How do you cover a patch of oily side chains without stranding the charges around it? That is the problem posed by our target, a DUF4242 domain-containing protein from Candidatus Curtissbacteria. Its strands mix hydrophobic residues with polar and charged ones, and any polar group that gives up water needs a new partner. Every structure and binding outcome here comes from computation rather than experiment.

Here is the target: MPFFIGVHKFPQALSDEEIEGKWAKYKQSCATLGIKPVKLHYNGAKASAFCETEASSEEEVTKAHEAAGLTVDEVIETKAAAKI

And here is the starting minibinder, 64 residues long: MKSKYDQIFNKLGFKIEDEGEWPIELDQAFAAYLDEKGEPETADEGIQFLIDFLRKVAEEEESE

Predicted starting complex, target first:
Amino acid sequence: MPFFIGVHKFPQALSDEEIEGKWAKYKQSCATLGIKPVKLHYNGAKASAFCETEASSEEEVTKAHEAAGLTVDEVIETKAAAKI
Amino acid sequence: MKSKYDQIFNKLGFKIEDEGEWPIELDQAFAAYLDEKGEPETADEGIQFLIDFLRKVAEEEESE
């Protein structure tokens, strides 16, 4: 299954709690869509996060963000699971 | 126990939620890129470093 990394740049710094809440909603959206949220790396003071998802397509990752009420600046597909 | 990517970003002040794994191929590519470019020293450098890496990976996939 393709592996996607979503790049997030927030308009302002966020608390850890705020970011962690967004991740929890995203995970719920992923479960509804049948895709796998893998992990999140975040730095609220830098208003930055990188979310990591296994999905069949970029559209699924985008839809999961939308369903959770989140934005994402860029979704990058990696072929690690599909290529040697 | 944890990938090179996780270690570097933790050192730069990034927190990790959940403990999923990068695919092994991606982790190996990141380790090689890190060896080539050197470790980022600040959170701002780390953010750009990762973005540059990911864009390079996407570019290489397109070539194949």

The binder's first helix meets target H41. A loop follows the edge of the sheet, pairing its backbone with target V38, L40 and Y42. The second helix touches target F3 and T78, and the third lies across target I5, F50 and I76. Each variant is made from the best design so far, which I'll call the incumbent.

## Variant 1: E64→S

We begin by altering the binder with E64→S, at a terminal glutamate that only grazes target K83. Its predicted grip stays about as it was. Serine finds no steady partner, so there was probably little to lose. We keep the starting design.

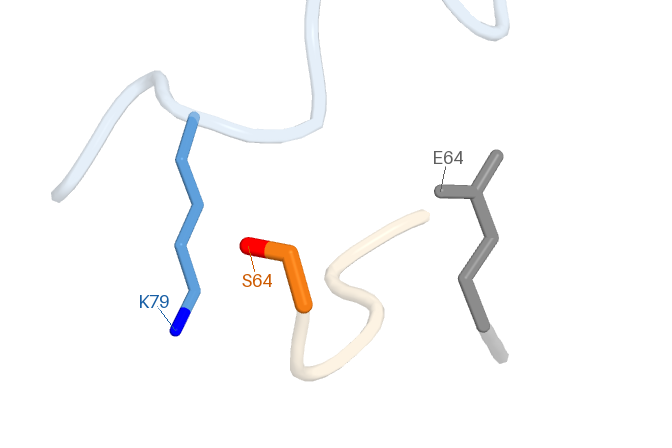
E64→S near target K79, with the old binder laid onto the new pose; in all close-ups the old side chain is gray, the new one orange and target residues blue. Each close-up shows one of several predicted models, with close polar atoms joined by dashes; the text follows the consensus of the predictions, so the two can differ.

## Variant 2: F14→W/D18→P

Binder F14 rests against target H41, Y42, N43, S48 and F50, while D18 hydrogen-bonds to target W23 and forms a salt bridge with target K27. Once F14→W/D18→P is introduced, the modelled interaction weakens. Tryptophan keeps the same neighbours, but proline gives up both polar bonds. That loss is a plausible cause, though we can't separate the two mutations, and we keep neither.

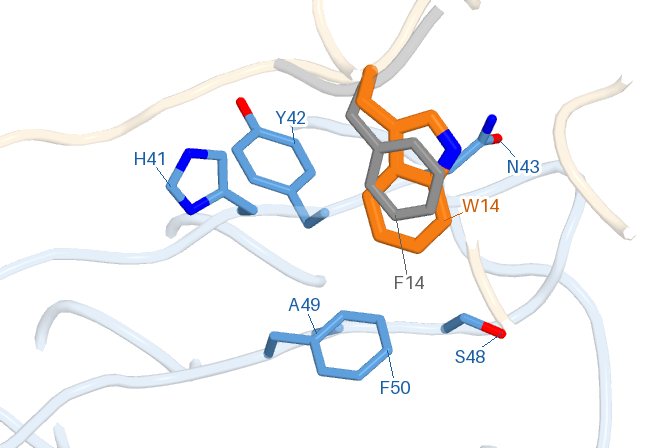
F14→W among target H41, Y42, N43, S48 and F50.

## Variant 3: E17→M/A58→K

Binder E17 lies against target W23 and L40, near the like charge of target E20, and A58 just brushes target I76 and E77. The predicted affinity conferred by E17→M/A58→K exceeds the incumbent's. Methionine retains the backbone bond to target L40 and nestles among I19, E20, W23, L40 and Y42, while lysine leans on target I76. Less repulsion and more packing may both contribute. The pair goes forward.

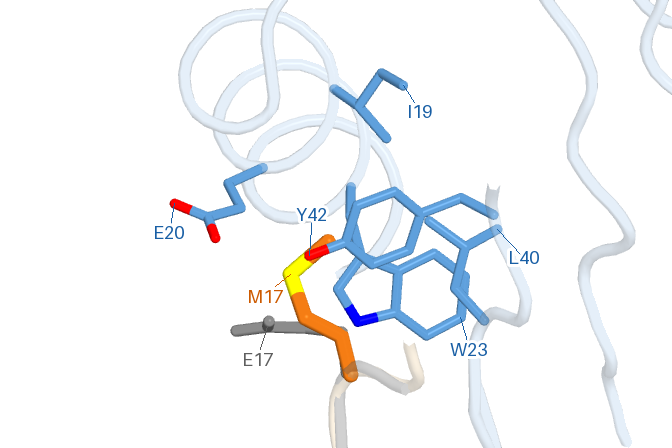
E17→M with target I19, E20, W23, L40 and Y42.

## Variant 4: G20→A

Binder G20 hydrogen-bonds through its backbone to target K39. When you put G20→A into the binder, computed affinity falls. Alanine keeps that bond and even adds contact with target V38, so the gain evidently isn't enough. Binder D18 loses its packing against target K39, perhaps because this loop favors a shape that glycine adopts more easily. Glycine stays.

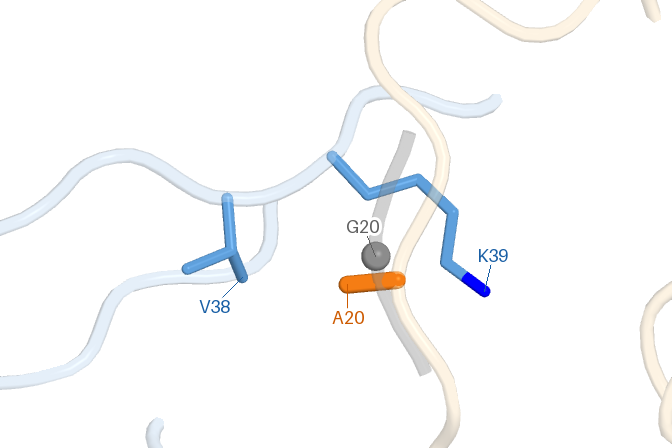
G20→A beside target V38 and K39.

## Variant 5: M17→I

Next, M17→I replaces the methionine that touches target I19, E20, W23, L40 and Y42. Predicted binding is likely about equal to the incumbent's. Isoleucine misses target I19 but keeps the rest, including the backbone bond, suggesting that this site accepts more than one hydrophobic shape. The incumbent stands.

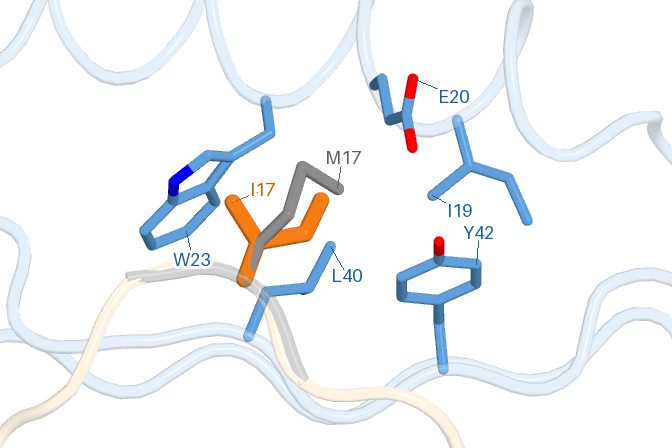
M17→I with target I19, E20, W23, L40 and Y42.

## Variant 6: L54→Y/E60→W

In the third helix, L54 sits on target I5 and I76, and E60 on target I84. We alter the binder by L54→Y/E60→W, and its predicted grip loosens. Both rings keep those partners, and tyrosine also reaches target F50, but elsewhere binder W22 leaves target I5 and binder A29 leaves target A81. Extra bulk may disturb how the binder seats. We drop both mutations.

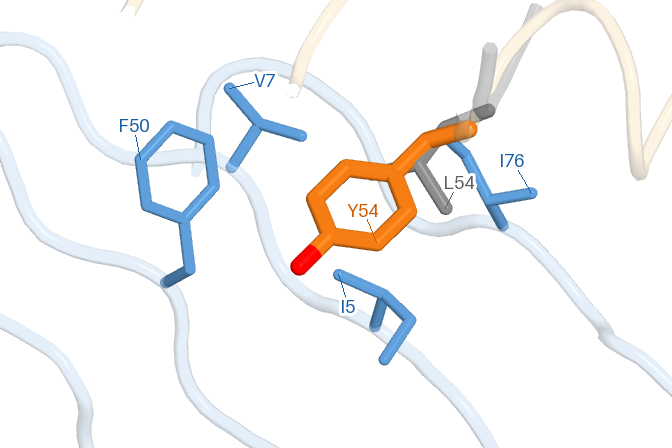
L54→Y against target I5, V7, F50 and I76.

## Variant 7: K15→N/F53→L

Binder K15 forms a salt bridge with target D16 and pairs its backbone with target Y42, while F53 skims target I84. Once K15→N/F53→L is introduced, the interaction is expected to weaken. Asparagine holds target Y42 but loses the bridge, and binder W22 loses target F3 and E52. The cost could come from either mutation, possibly through these distant shifts. Neither is kept.

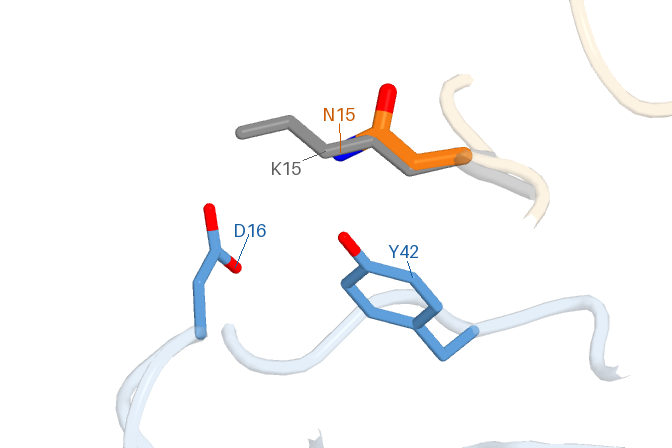
K15→N beside target D16 and Y42.

## Variant 8: E19→K/W22→M

Binder E19 lightly touches target V38 and K39; W22 covers target F3 and I5 and hydrogen-bonds to target E52. With E19→K/W22→M, modelled affinity exceeds the incumbent's. Methionine retains only target F3, and lysine hardly touches target V38. Around them, however, binder G20 regains a backbone bond to target V38, and binder Y5 reaches target I5. The benefit may therefore be indirect. Both mutations enter the incumbent.

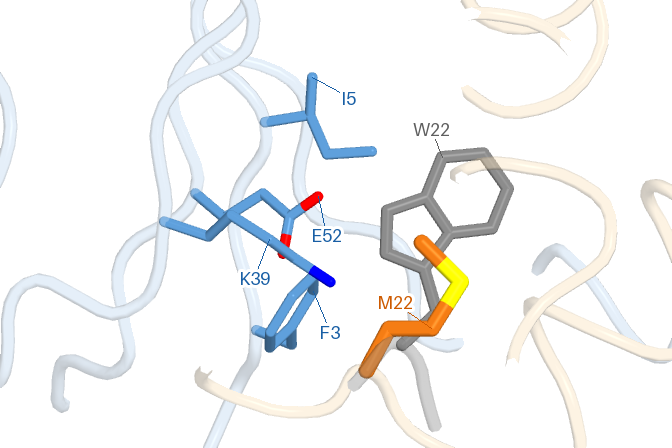
W22→M with target F3, I5, K39 and E52.

## Variant 9: L54→E/K58→Y

Binder L54 now contacts target I5, F50 and I76, sharing the last with K58. When you put L54→E/K58→Y into the binder, predicted affinity falls. The new residues have the same partners, but a carboxylate now sits among hydrophobic side chains. The cost of stripping away its water is a likely reason, although tyrosine may contribute. We keep the incumbent.

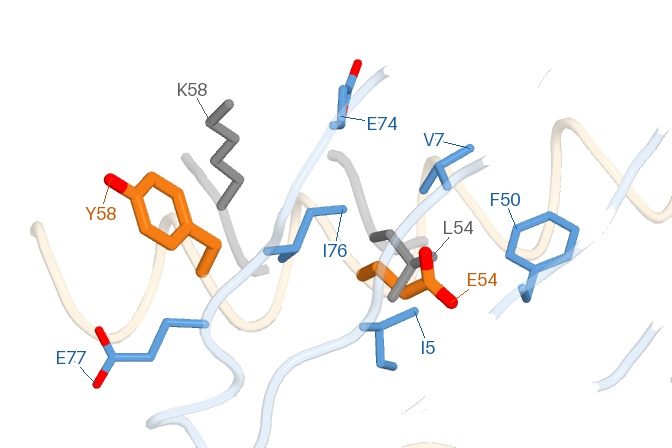
L54→E/K58→Y with target I5, V7, F50, E74, I76 and E77.

## Variant 10: K15→L/E60→Y

Now take K15→L/E60→Y, replacing the lysine that engages target D16 and Y42 and the glutamate resting on target I84. Computed binding comes out far worse than the incumbent's. The binder can no longer be placed reliably, so there are no trustworthy contacts to explain why. We set this variant aside.

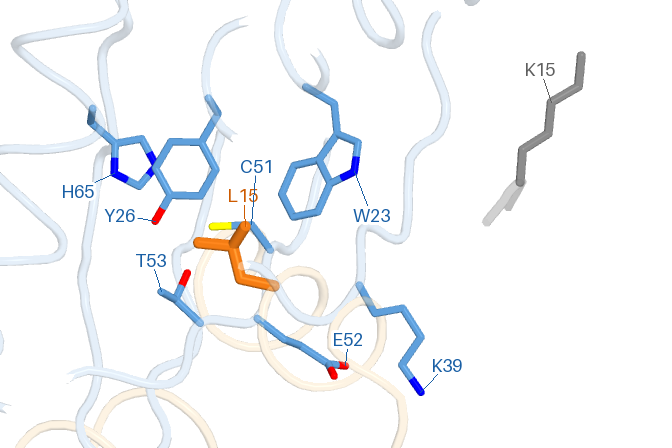
K15→L, with the variant laid onto the earlier design's pose and target W23, Y26, K39 and E52 among the residues drawn.

## Variant 11: K15→P

Here the binder is altered by K15→P alone, again removing the partner of target D16 and Y42. Its predicted grip tightens. The salt bridge goes, but the packing and backbone bond with target Y42 survive. Binder G13 gains a backbone hydrogen bond to target N43, and M17 gains packing against target I19 and L40. Proline restricts backbone rotation, so it may hold the loop in a shape suited to the sheet's edge. This is our new incumbent.

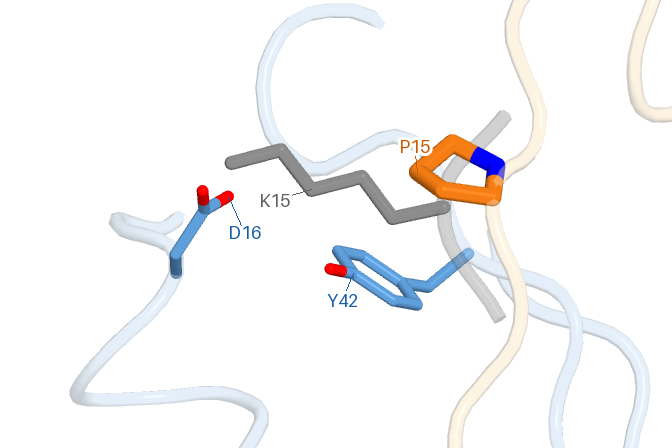
K15→P beside target D16 and Y42.

## Variant 12: P15→G/L26→T

That proline rests on target Y42, and binder L26 on target F3 and T78. Once P15→G/L26→T is introduced, the modelled interaction weakens sharply. Glycine keeps only the backbone bond, and binder G13 lets go of target N43. Threonine bonds to the backbone of target T78 and touches A81, but abandons F3. A floppier loop and lost hydrophobic cover could both be responsible. Neither mutation survives.

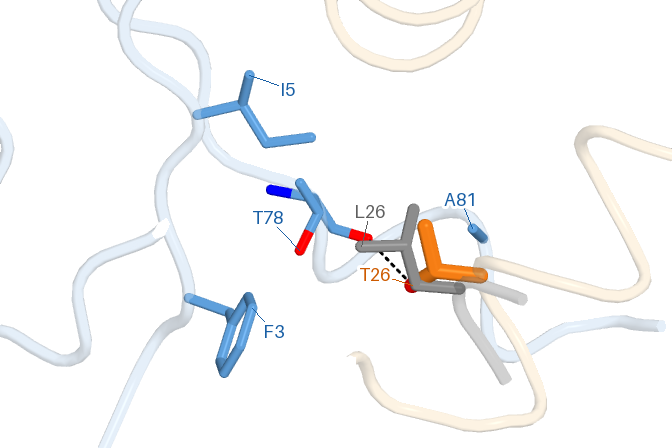
L26→T with target F3, I5, T78 and A81.

## Variant 13: K19→E

K19→E restores the original residue where lysine only grazes target V38. The predicted affinity trails the incumbent's. Glutamate touches just as lightly, but binder G20 loses its backbone bond to target V38, the bond that returned in variant 8. This single reversal suggests that lysine helps in its own right, perhaps through loop shape or overall charge. We retain it.

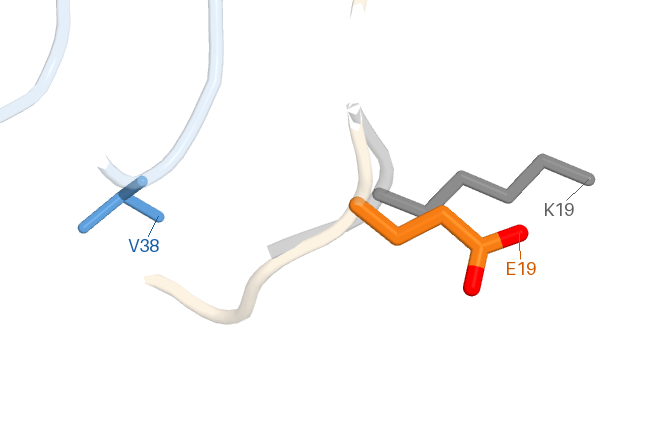
K19→E beside target V38.

## Variant 14: A29→K/E60→Q

Binder A29 meets target A81, and E60 lies along target A80, K83 and I84. When you put A29→K/E60→Q into the binder, computed affinity falls steeply. Neither replacement makes a lasting contact, and binder F53 and K56 both lose target I84. The target's C-terminal end seems to slip away, whether from crowding at position 29 or lost charge at 60. The incumbent stays.

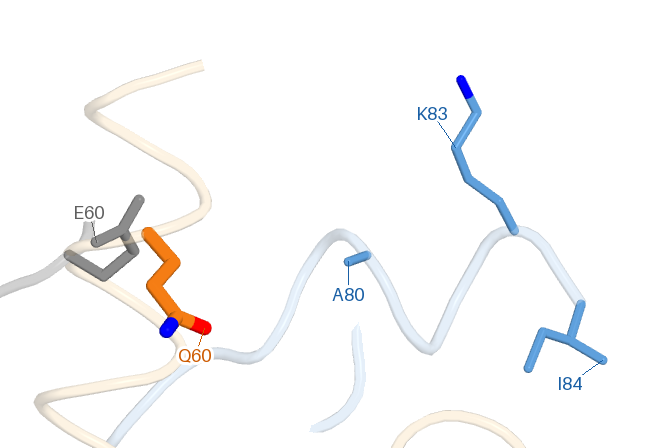
E60→Q with target A80, K83 and I84.

## Variant 15: M17→I/L54→A

M17→I/L54→A changes the methionine beside target I19 and W23 and the leucine spanning target I5 and I76. Predicted binding is far poorer than the incumbent's. Isoleucine again misses target I19, and alanine loses target I5. Since M17→I alone made little difference in an earlier incumbent, suspicion falls on alanine, which is probably too small to cover this patch. We keep neither.

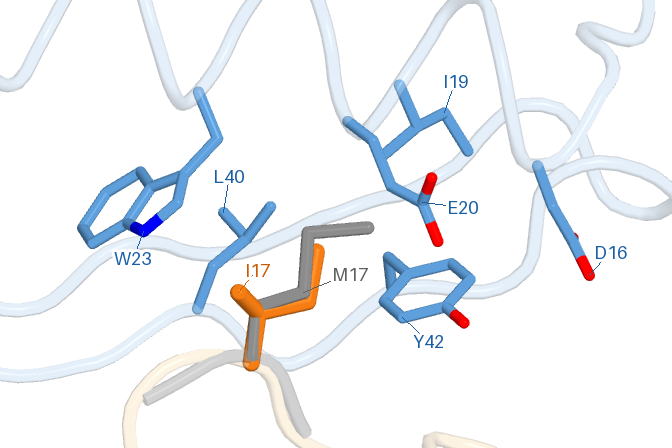
M17→I with target D16, I19, E20, W23, L40 and Y42.

## Variant 16: I47→M

Binder I47 sits against target S48 and F50. We alter it by I47→M, and the expected grip loosens. Methionine has the same partners, and the binder even gains contacts elsewhere, so the contacts don't explain this result. Perhaps the more flexible side chain costs more to hold still. Isoleucine remains.

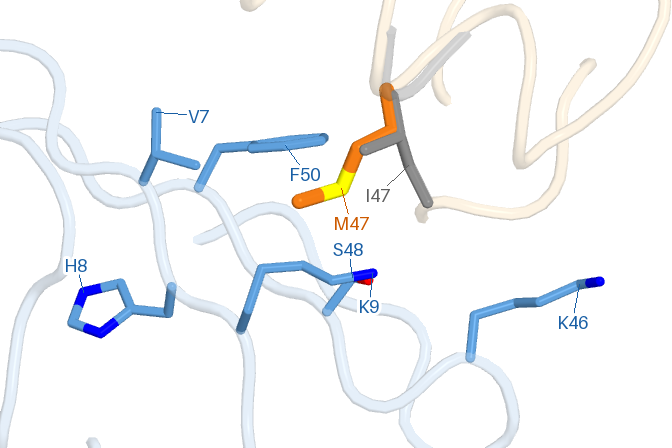
I47→M with target V7, K9, K46, S48 and F50.

## Variant 17: E64→Q

In the incumbent, E64 has no steady partner on the target. Once E64→Q is introduced, the predicted interaction strengthens. Glutamine lies against target K83 and hydrogen-bonds to it. Serine also removed the charge, in the starting design, without benefit, so glutamine's reach and amide group may be what count. We keep it.

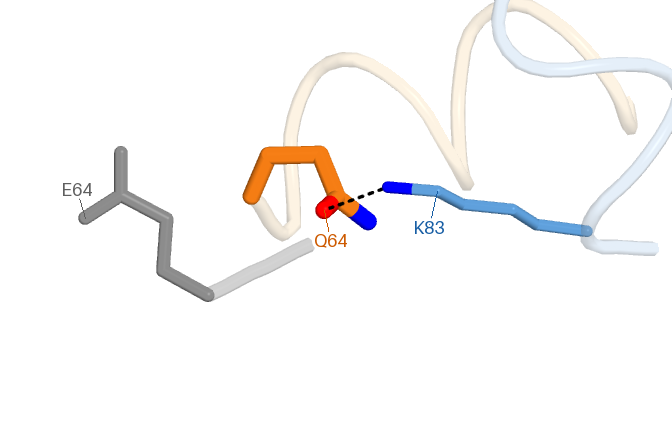
E64→Q beside target K83.

## What this target asks of a binder

Variant 17 is the best design overall. It carries K15→P/E17→M/E19→K/W22→M/A58→K/E64→Q, its interface is modelled with confidence, and it is predicted to bind far better than the start.

Here is its sequence: MKSKYDQIFNKLGFPIMDKGEMPIELDQAFAAYLDEKGEPETADEGIQFLIDFLRKVKEEEESQ

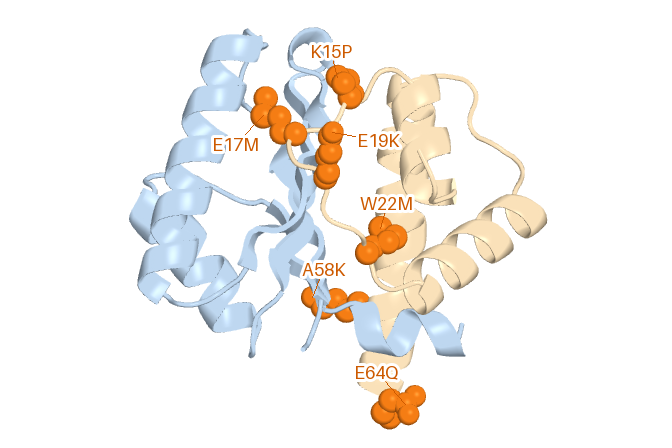
The whole final complex, with the target pale blue, the binder pale orange and side chains that differ from the start as orange spheres.

So what do the predictions favor? First, they favor a loop whose backbone pairs with target V38, L40 and Y42, with binder F14 seated against target H41 and F50. Proline at binder position 15 does better than a salt-bridging lysine. Position 17 suits a hydrophobic side chain, methionine or isoleucine, beside target W23. Lysine is preferred to glutamate at 19, and glycine to alanine at 20. Binder D18 keeps its polar bonds to target W23 and K27, though it was never tested alone.

Second, they favor medium-sized hydrophobic residues across the sheet: binder L26 on target F3, I47 on target F50, and L54 on target I5 and I76. Variants with a larger, charged or smaller residue at 54 all fare worse, although each carries a second mutation. Binder M22 and K58 likewise arrived in pairs, so their own value is unknown.

Finally, they favor holding the target's C-terminal end, with binder Q64 meeting target K83 and, on the evidence of paired mutations only, a small residue at 29 and glutamate at 60. To follow these predictions, avoid putting charge on the hydrophobic patch, thinning its cover or crowding it with large rings, and preserve the loop's backbone pairing even when a change offers an extra contact.